The target is a Rho guanine nucleotide exchange factor from Clostridiaceae.

Target sequence: MKKDVIISIRGKQELGDPEADVIELTTAGRFYRRGRAYYVSYEESEMTGLLGTRTTLKVQPDTVSVIRTGLSPSQLVFERGKRHVTLYHTEYGSMEVAVSTERIEHALTDEGGTIEVRYAIEIDHVHAGINELSVSVRDA

Starting minibinder sequence: MSVAEEIREFLDNYGKMGKEERKEKLREIVEKGKKEGKKSMLREFHKFLYDLFPLQLEYNEFFKDVN

Co-folded model of the target and the binder:
């Protein structure tokens, strides 16, 4: 199964901030299944600042991976109940980034559905924030 | 401080700042980086922020014209 879809992405950062913003983006994309994984794929835009980059969410039972290809390649892995540590080497230094996934919930079928992830970020063992991402997939 | 050192300090303190303080400091760092011709570093910084703290659309405006 592979089809054109409308993807809505909603983000919320740092719960408890009295001015916390819930930001929602809607874009056209593709939705497909390969084996036990669902894939939600779309092109980033000038609005997100990553024009020329394609983002793919790979959804497995206990894992959601955010894979970016093109001009701004990257990969983030959210694994239920796990802390993933990556060492970043940058022009402004090396730093250890930990992503701790507090919750993954997804309800996808060949018809579409939802993905929800809540995670915490640490930079060099210092708490940097908590994020919630919600993604919905529906027929174009 | 160099642009690189300012980026590092900003990231080291990211979780200790409020929303408005982060915006103002980020604007200042990006403006300094543009003035000093540090476009490659600013592109890397923008991507890093978007990877870890997605949908901060106000940040994208500060990085306008960085290629």
């Amino acid at each position: 199964m592979k089809k054109d879809v409308i993807i809505s992405i909603r983000g919320k950062q740092e719960l408890g901030d009295p001015e916390a913003d819930v930001i929602e983006l809607t874009t056209a994309g593709r939705f497909y299944r390969r084996g036990r994984a669902y894939y939600v794929s779309y092109e980033e835009s000038e609005m997100t600042g990553l024009l020329g980059t394609r983002t793919t969410l790979k959804v497995q039972p206990d894992t959601v991976s955010v894979i970016r290809t093109g001009l701004s390649p990257s990969q983030l892995v959210f694994e239920r109940g796990k802390r993933h540590v990556t060492l970043y080497h940058t022009e402004y230094g090396s730093m250890e980034v930990a992503v701790s996934t507090e919750r993954i919930e997804h309800a996808l079928t060949d018809e579409g559905g939802t993905i929800e992830v809540r995670y915490a970020i640490e930079i060099d063992h210092v708490h940097a924030g908590i994020n919630e991402l919600s993604v919905s997939v529906r027929d174009a | 401080m160099s642009v690189a050192e300012e980026i590092r300090e900003f990231l080291d303190n990211y979780g200790k700042m409020g929303k408005e303080e982060r915006k103002e400091k980020l604007r200042e760092i990006v403006e300094k980086g543009k003035k000093e011709g540090k476009k490659s570093m600013l592109r890397e910084f923008h991507k890093f922020l978007y990877d870890l703290f997605p949908l901060q659309l106000e940040y994208n405006e500060f990085f306008k014209d960085v290629n």

All structures and binding outcomes here are computed predictions, not experimental measurements.

The first candidate combines R22E and Y50K. The binder's Arg22 forms a salt bridge with target Glu14, while its Tyr50 hydrogen-bonds to target Glu44 and packs against Thr48, Leu50 and Arg68. The pair is predicted to bind much worse than the starting design. Binder Glu22 finds no lasting partner, and Lys50 keeps only part of the ring's packing. The broken salt bridge and the positive charge placed near target Arg68 could both contribute.

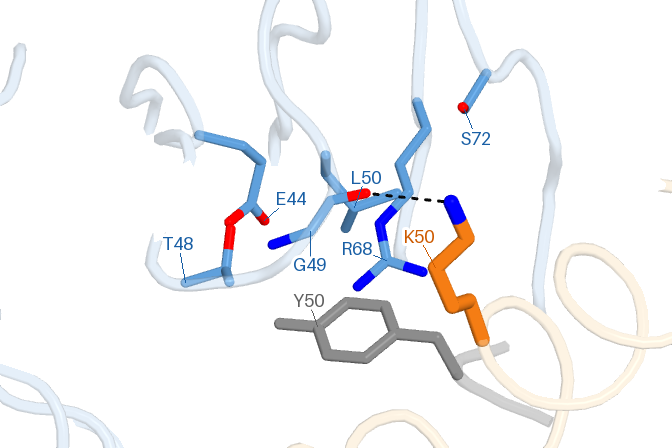
Y50K near target Glu44, Thr48, Leu50 and Arg68, with the old side chain gray, the new one orange and target residues blue. Here and below, any dashes link polar atoms that lie close in one sampled model; the text follows the consensus of the predictions, so the two can differ.

F45I replaces a binder ring that rests on target Tyr92. Predicted binding is essentially unchanged, and the starting design remains the current lead. Isoleucine touches the same tyrosine, suggesting that this contact does not require an aromatic side chain.

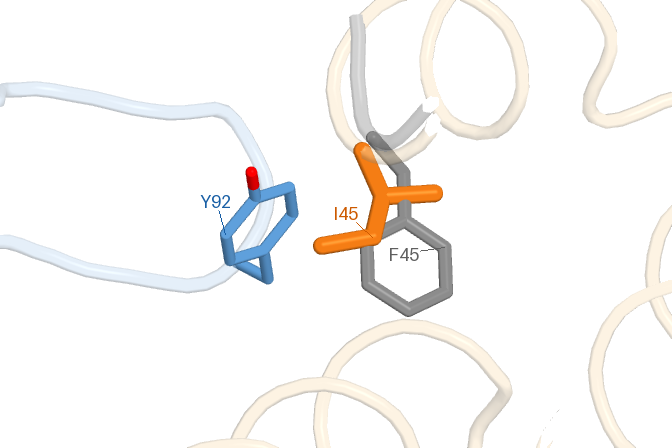
F45I beside target Tyr92.

K47Q and L52F both fall in the binder's third helix. Lys47 touches target Ser72 and hydrogen-bonds to the Pro73 backbone, and Leu52 packs on target Val97 and Ile121. This candidate is predicted to bind better and becomes the current lead. Gln47 bonds to the backbone of both target Ser72 and Pro73, while Phe52 extends its reach to target Leu76, Tyr88 and Val99. Fuller coverage of these hydrophobic strands, the added polar contact, or both may be responsible.

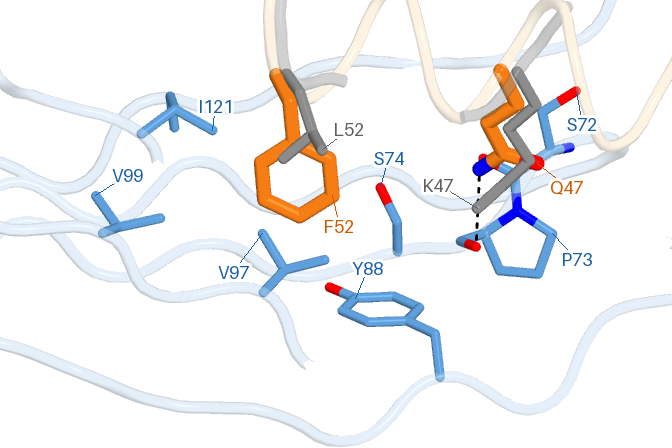
L52F and K47Q with target Ser72, Pro73, Tyr88, Val97, Val99 and Ile121.

F48H alters a binder residue lying against target Met95, Val97 and Ile123. The prediction hardly moves, and the mutation is set aside. Histidine keeps Met95, packs on target Tyr88 and Thr90, and hydrogen-bonds to Tyr92, which plausibly offsets the hydrophobic contacts it gives up.

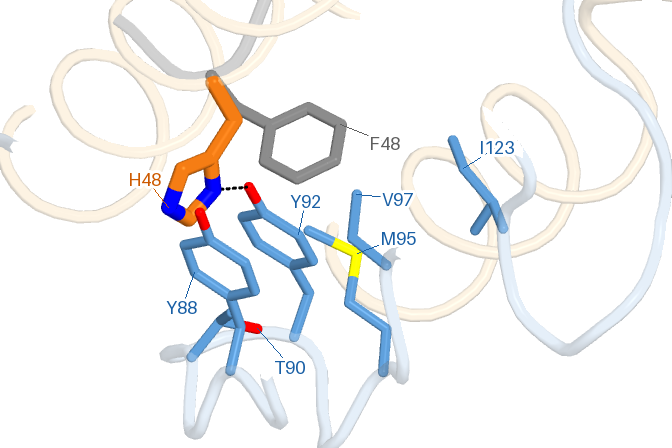
F48H among target Tyr88, Thr90, Tyr92, Met95, Val97 and Ile123.

In a binder loop, F53T replaces a ring that covers target Ile121, Ile123 and Ala128. Much worse binding is predicted. Threonine only grazes target Gln13 and Asn131, and is probably too short and polar to cover the hydrophobic patch.

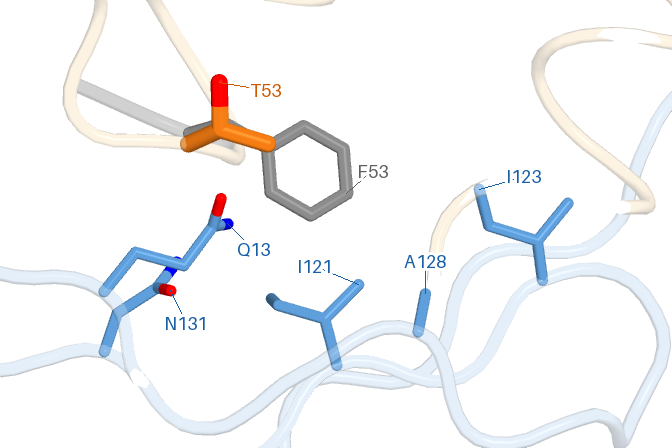
F53T with target Gln13, Ile121, Ile123, Ala128 and Asn131.

I7F and Y14V change the binder's first helix, where Ile7 contacts target Tyr92 and Tyr14 contacts target Ala128. Together they are predicted to bind far worse. Val14 still reaches Ala128, but Phe7 scarcely meets Tyr92, and the binder's Arg8 and Leu11 lose their packing on it. The helix may sit less well, though neither mutation can be singled out.

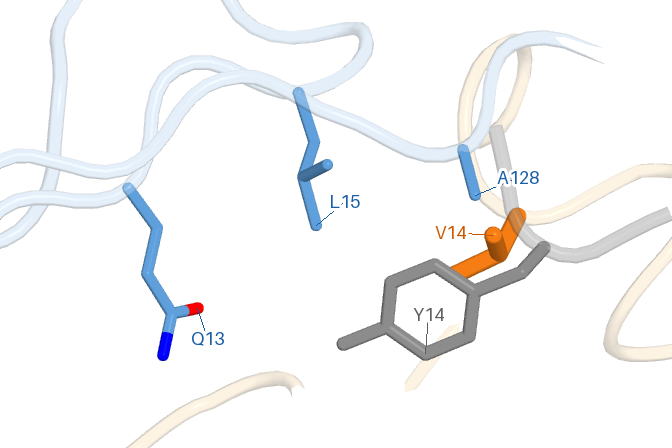
Y14V near target Gln13, Leu15 and Ala128.

Another candidate pairs A4T, at a binder alanine touching target Tyr92, with Y14F, at the tyrosine on target Ala128. It is predicted to bind worse than the current lead. Thr4 retains the Tyr92 contact, and Phe14 packs on target Leu15 instead of Ala128. These modest shifts do not clearly explain the loss.

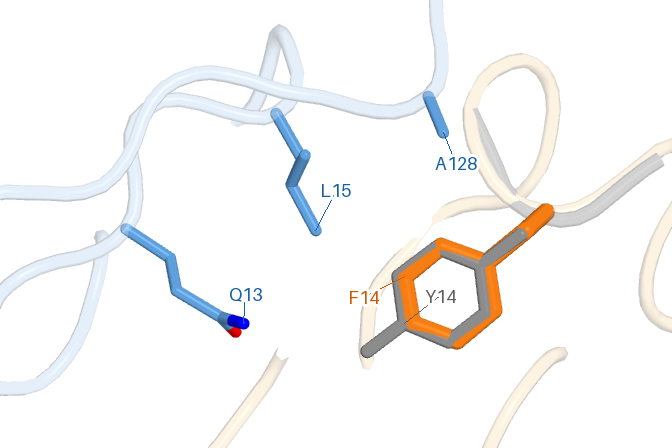
Y14F near target Gln13, Leu15 and Ala128.

Q47K restores the binder's original lysine where glutamine bonds to the backbone of target Ser72 and Pro73, and F48L replaces the ring on target Met95, Val97 and Ile123. The result is predicted to bind much worse. Lys47 gives up the Ser72 hydrogen bond, while Leu48 touches target Tyr88 and Met95. Like histidine, leucine leaves Val97 and Ile123, but it offers no hydrogen bond in return, which may account for part of the decline.

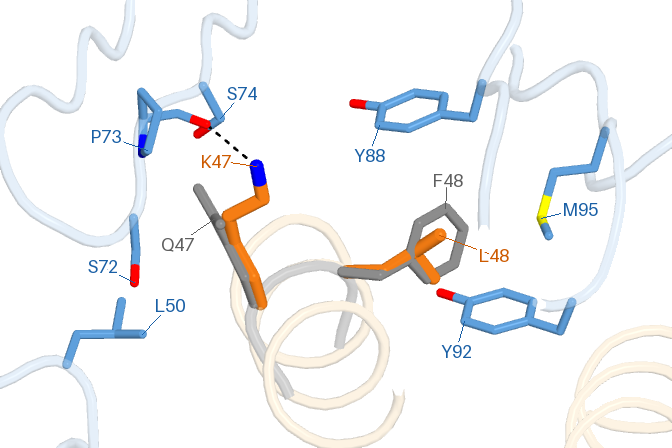
Q47K and F48L with target Ser72, Pro73, Tyr88, Tyr92 and Met95.

E44Y and N60Q come next. Binder Glu44 packs on target Thr90 and Tyr92 and bonds to the backbone of Glu91, close to its negative side chain. Binder Asn60 bonds to the backbone of target Met47 and Thr48. The candidate is expected to bind worse. Tyr44 loses the Glu91 bond and Gln60 the Met47 bond, so relieving the charge repulsion apparently fails to pay for the pair's losses.

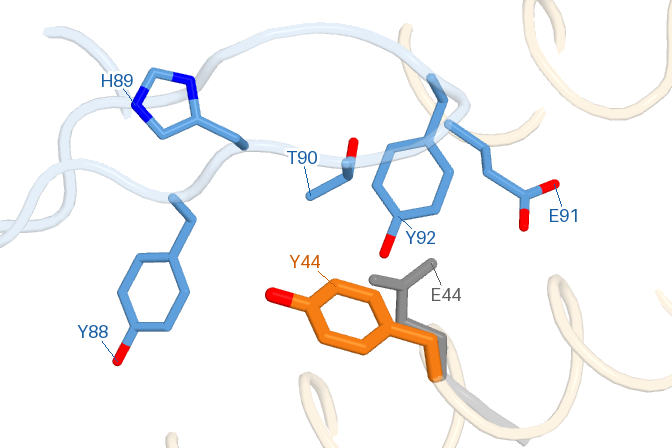
E44Y beside target Tyr88, His89, Thr90, Glu91 and Tyr92.

G15A adds a methyl group where the binder just brushes target His127 and Ala128, and M41L changes a side chain resting on target Glu91. Modelled binding is worse. Ala15 packs on His127 and Ala128, and Leu41 adds target Tyr92, but binder Arg8 and Phe45 lose their packing on that tyrosine. The local gains may come at the expense of the surrounding fit.

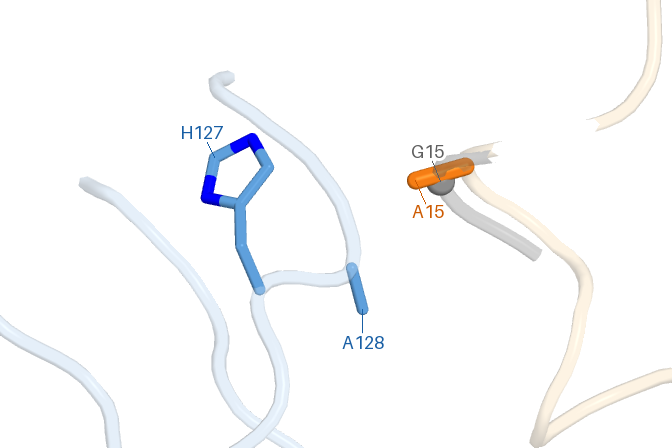
G15A next to target His127 and Ala128.

H46Y changes a binder histidine that packs only on target Gly49. With this mutation the binder is predicted to bind better, making it the current lead. Tyrosine spreads across target Thr48, Gly49 and Leu50 and hydrogen-bonds to the Thr48 backbone. Its larger ring and hydroxyl seem to reach surface that histidine leaves unused.

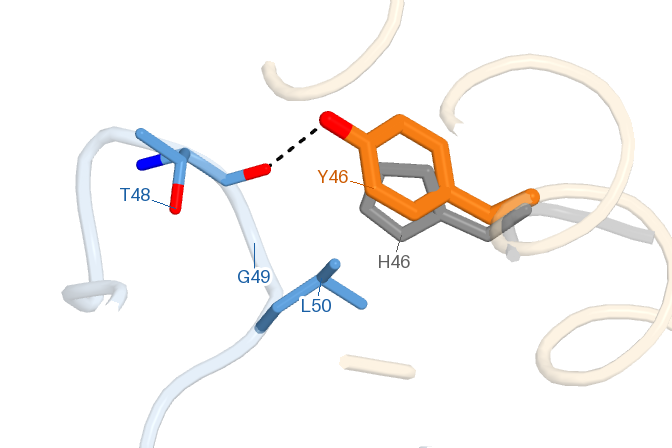
H46Y against target Thr48, Gly49 and Leu50.

Y14F returns alongside F48P. Binder Tyr14 now lies only lightly on target Gln13 and Ala128, while Phe48 still covers target Met95, Val97 and Ile123. The prediction is for far worse binding. Phe14 contacts Ile123, and Pro48 touches only target Tyr88 and Met95. Proline lacks a backbone NH and may distort the third helix, consistent with binder Tyr46 losing target Thr48.

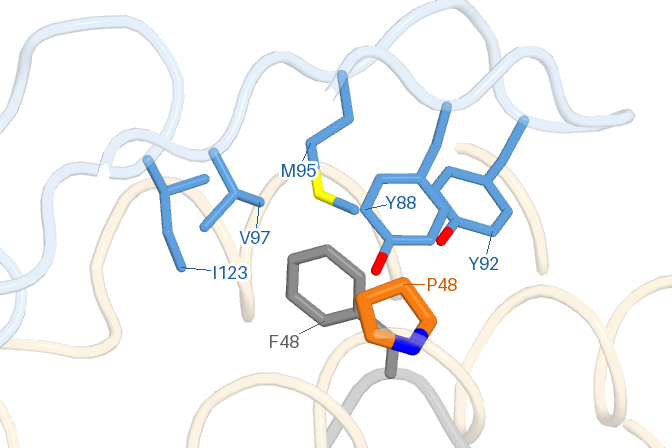
F48P among target Tyr88, Tyr92, Met95, Val97 and Ile123.

F45W enlarges the binder ring on target Tyr92, and Y50L replaces the tyrosine spanning target Glu44, Thr48, Leu50 and Arg68. This combination is predicted to bind worse. Trp45 keeps its partner, but the new leucine packs only on target Leu50 and cannot hydrogen-bond to target Glu44. Binder Tyr46 also loses much of its contact, hinting that the neighboring tyrosines support each other.

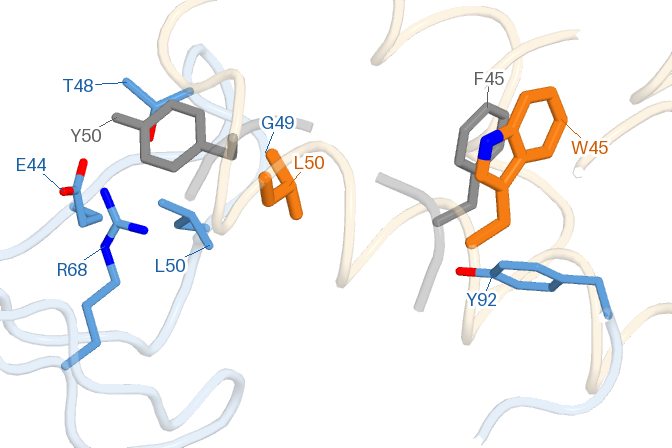
Y50L and F45W with target Glu44, Thr48, Leu50, Arg68 and Tyr92.

L11P changes a binder leucine nestled against target Tyr92, Met95 and Ile123, while Y50S replaces the same broadly packed tyrosine. Predicted binding becomes much worse. Pro11 retains only Ile123, and Ser50 has just a backbone hydrogen bond to target Arg68. Both strip away packing, and proline may also disturb the first helix.

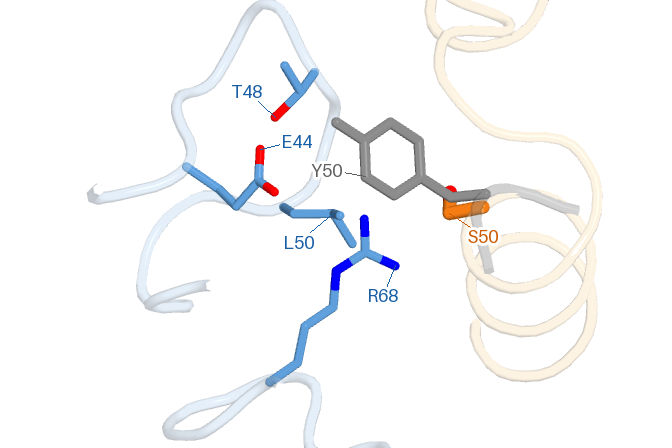
Y50S near target Glu44, Thr48, Leu50 and Arg68.

L11Q revisits the binder leucine on target Tyr92, Met95 and Ile123, together with Y46K at the ring covering target Thr48, Gly49 and Leu50. The pair is predicted to bind far worse. Gln11 hydrogen-bonds to Tyr92 but leaves Ile123, and Lys46 merely bonds to the Gly49 backbone. These polar contacts seem a poor exchange for the lost packing.

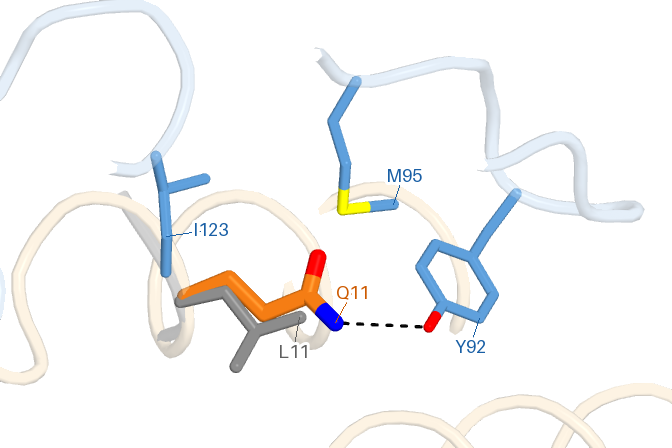
L11Q with target Tyr92, Met95 and Ile123.

D12Q removes a binder negative charge near target Asp124, and F48H again replaces the ring on target Met95, Val97 and Ile123. This candidate is predicted to bind better and takes over as the current lead. Gln12 bonds to the Ile123 backbone and packs on target Ile123 and Val126, while His48 again bonds to target Tyr92. Since F48H alone made little difference in an earlier lead, trading repulsion for contact at position 12 is the likelier cause, though the mutations may cooperate.

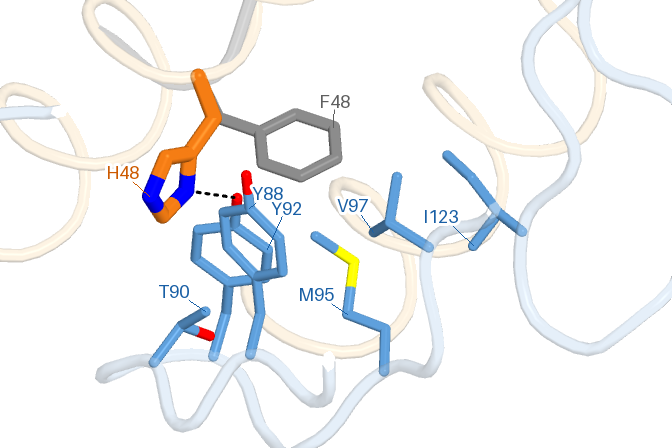
F48H beside target Tyr88, Thr90, Tyr92, Met95, Val97 and Ile123.

This is the best design overall. It carries D12Q, H46Y, K47Q, F48H and L52F, has a confidently modelled interface, and is predicted to bind far better than the start.

Final sequence: MSVAEEIREFLQNYGKMGKEERKEKLREIVEKGKKEGKKSMLREFYQHLYDFFPLQLEYNEFFKDVN

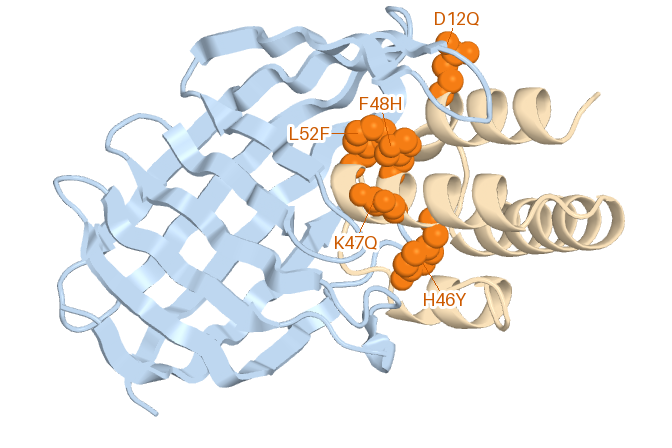
The final complex, with the target pale blue, the binder pale orange and side chains that differ from the start as orange spheres.

The predictions favor a binder whose third helix and following loop present aromatic side chains. The clearest cases, each tested alone, are Phe53 on the hydrophobic patch around target Ile121 and Tyr46 across target Thr48 to Leu50. Paired mutations also support binder Phe52 on target Val97 and Ile121, Tyr50 beside target Arg68, and Leu11 on target Tyr92 and Met95.

Around this packing, the predictions favor neutral hydrogen-bonding side chains: binder Gln47 against the backbone of target Ser72 and Pro73, and Gln12 rather than an acid near target Asp124. Binder position 48 accepts phenylalanine or histidine, and position 45 phenylalanine or isoleucine. They argue against shrinking Phe53 and, with less certainty because those mutations came in pairs, against replacing Leu11, Tyr14 or Tyr50, or putting proline in the contacting helices.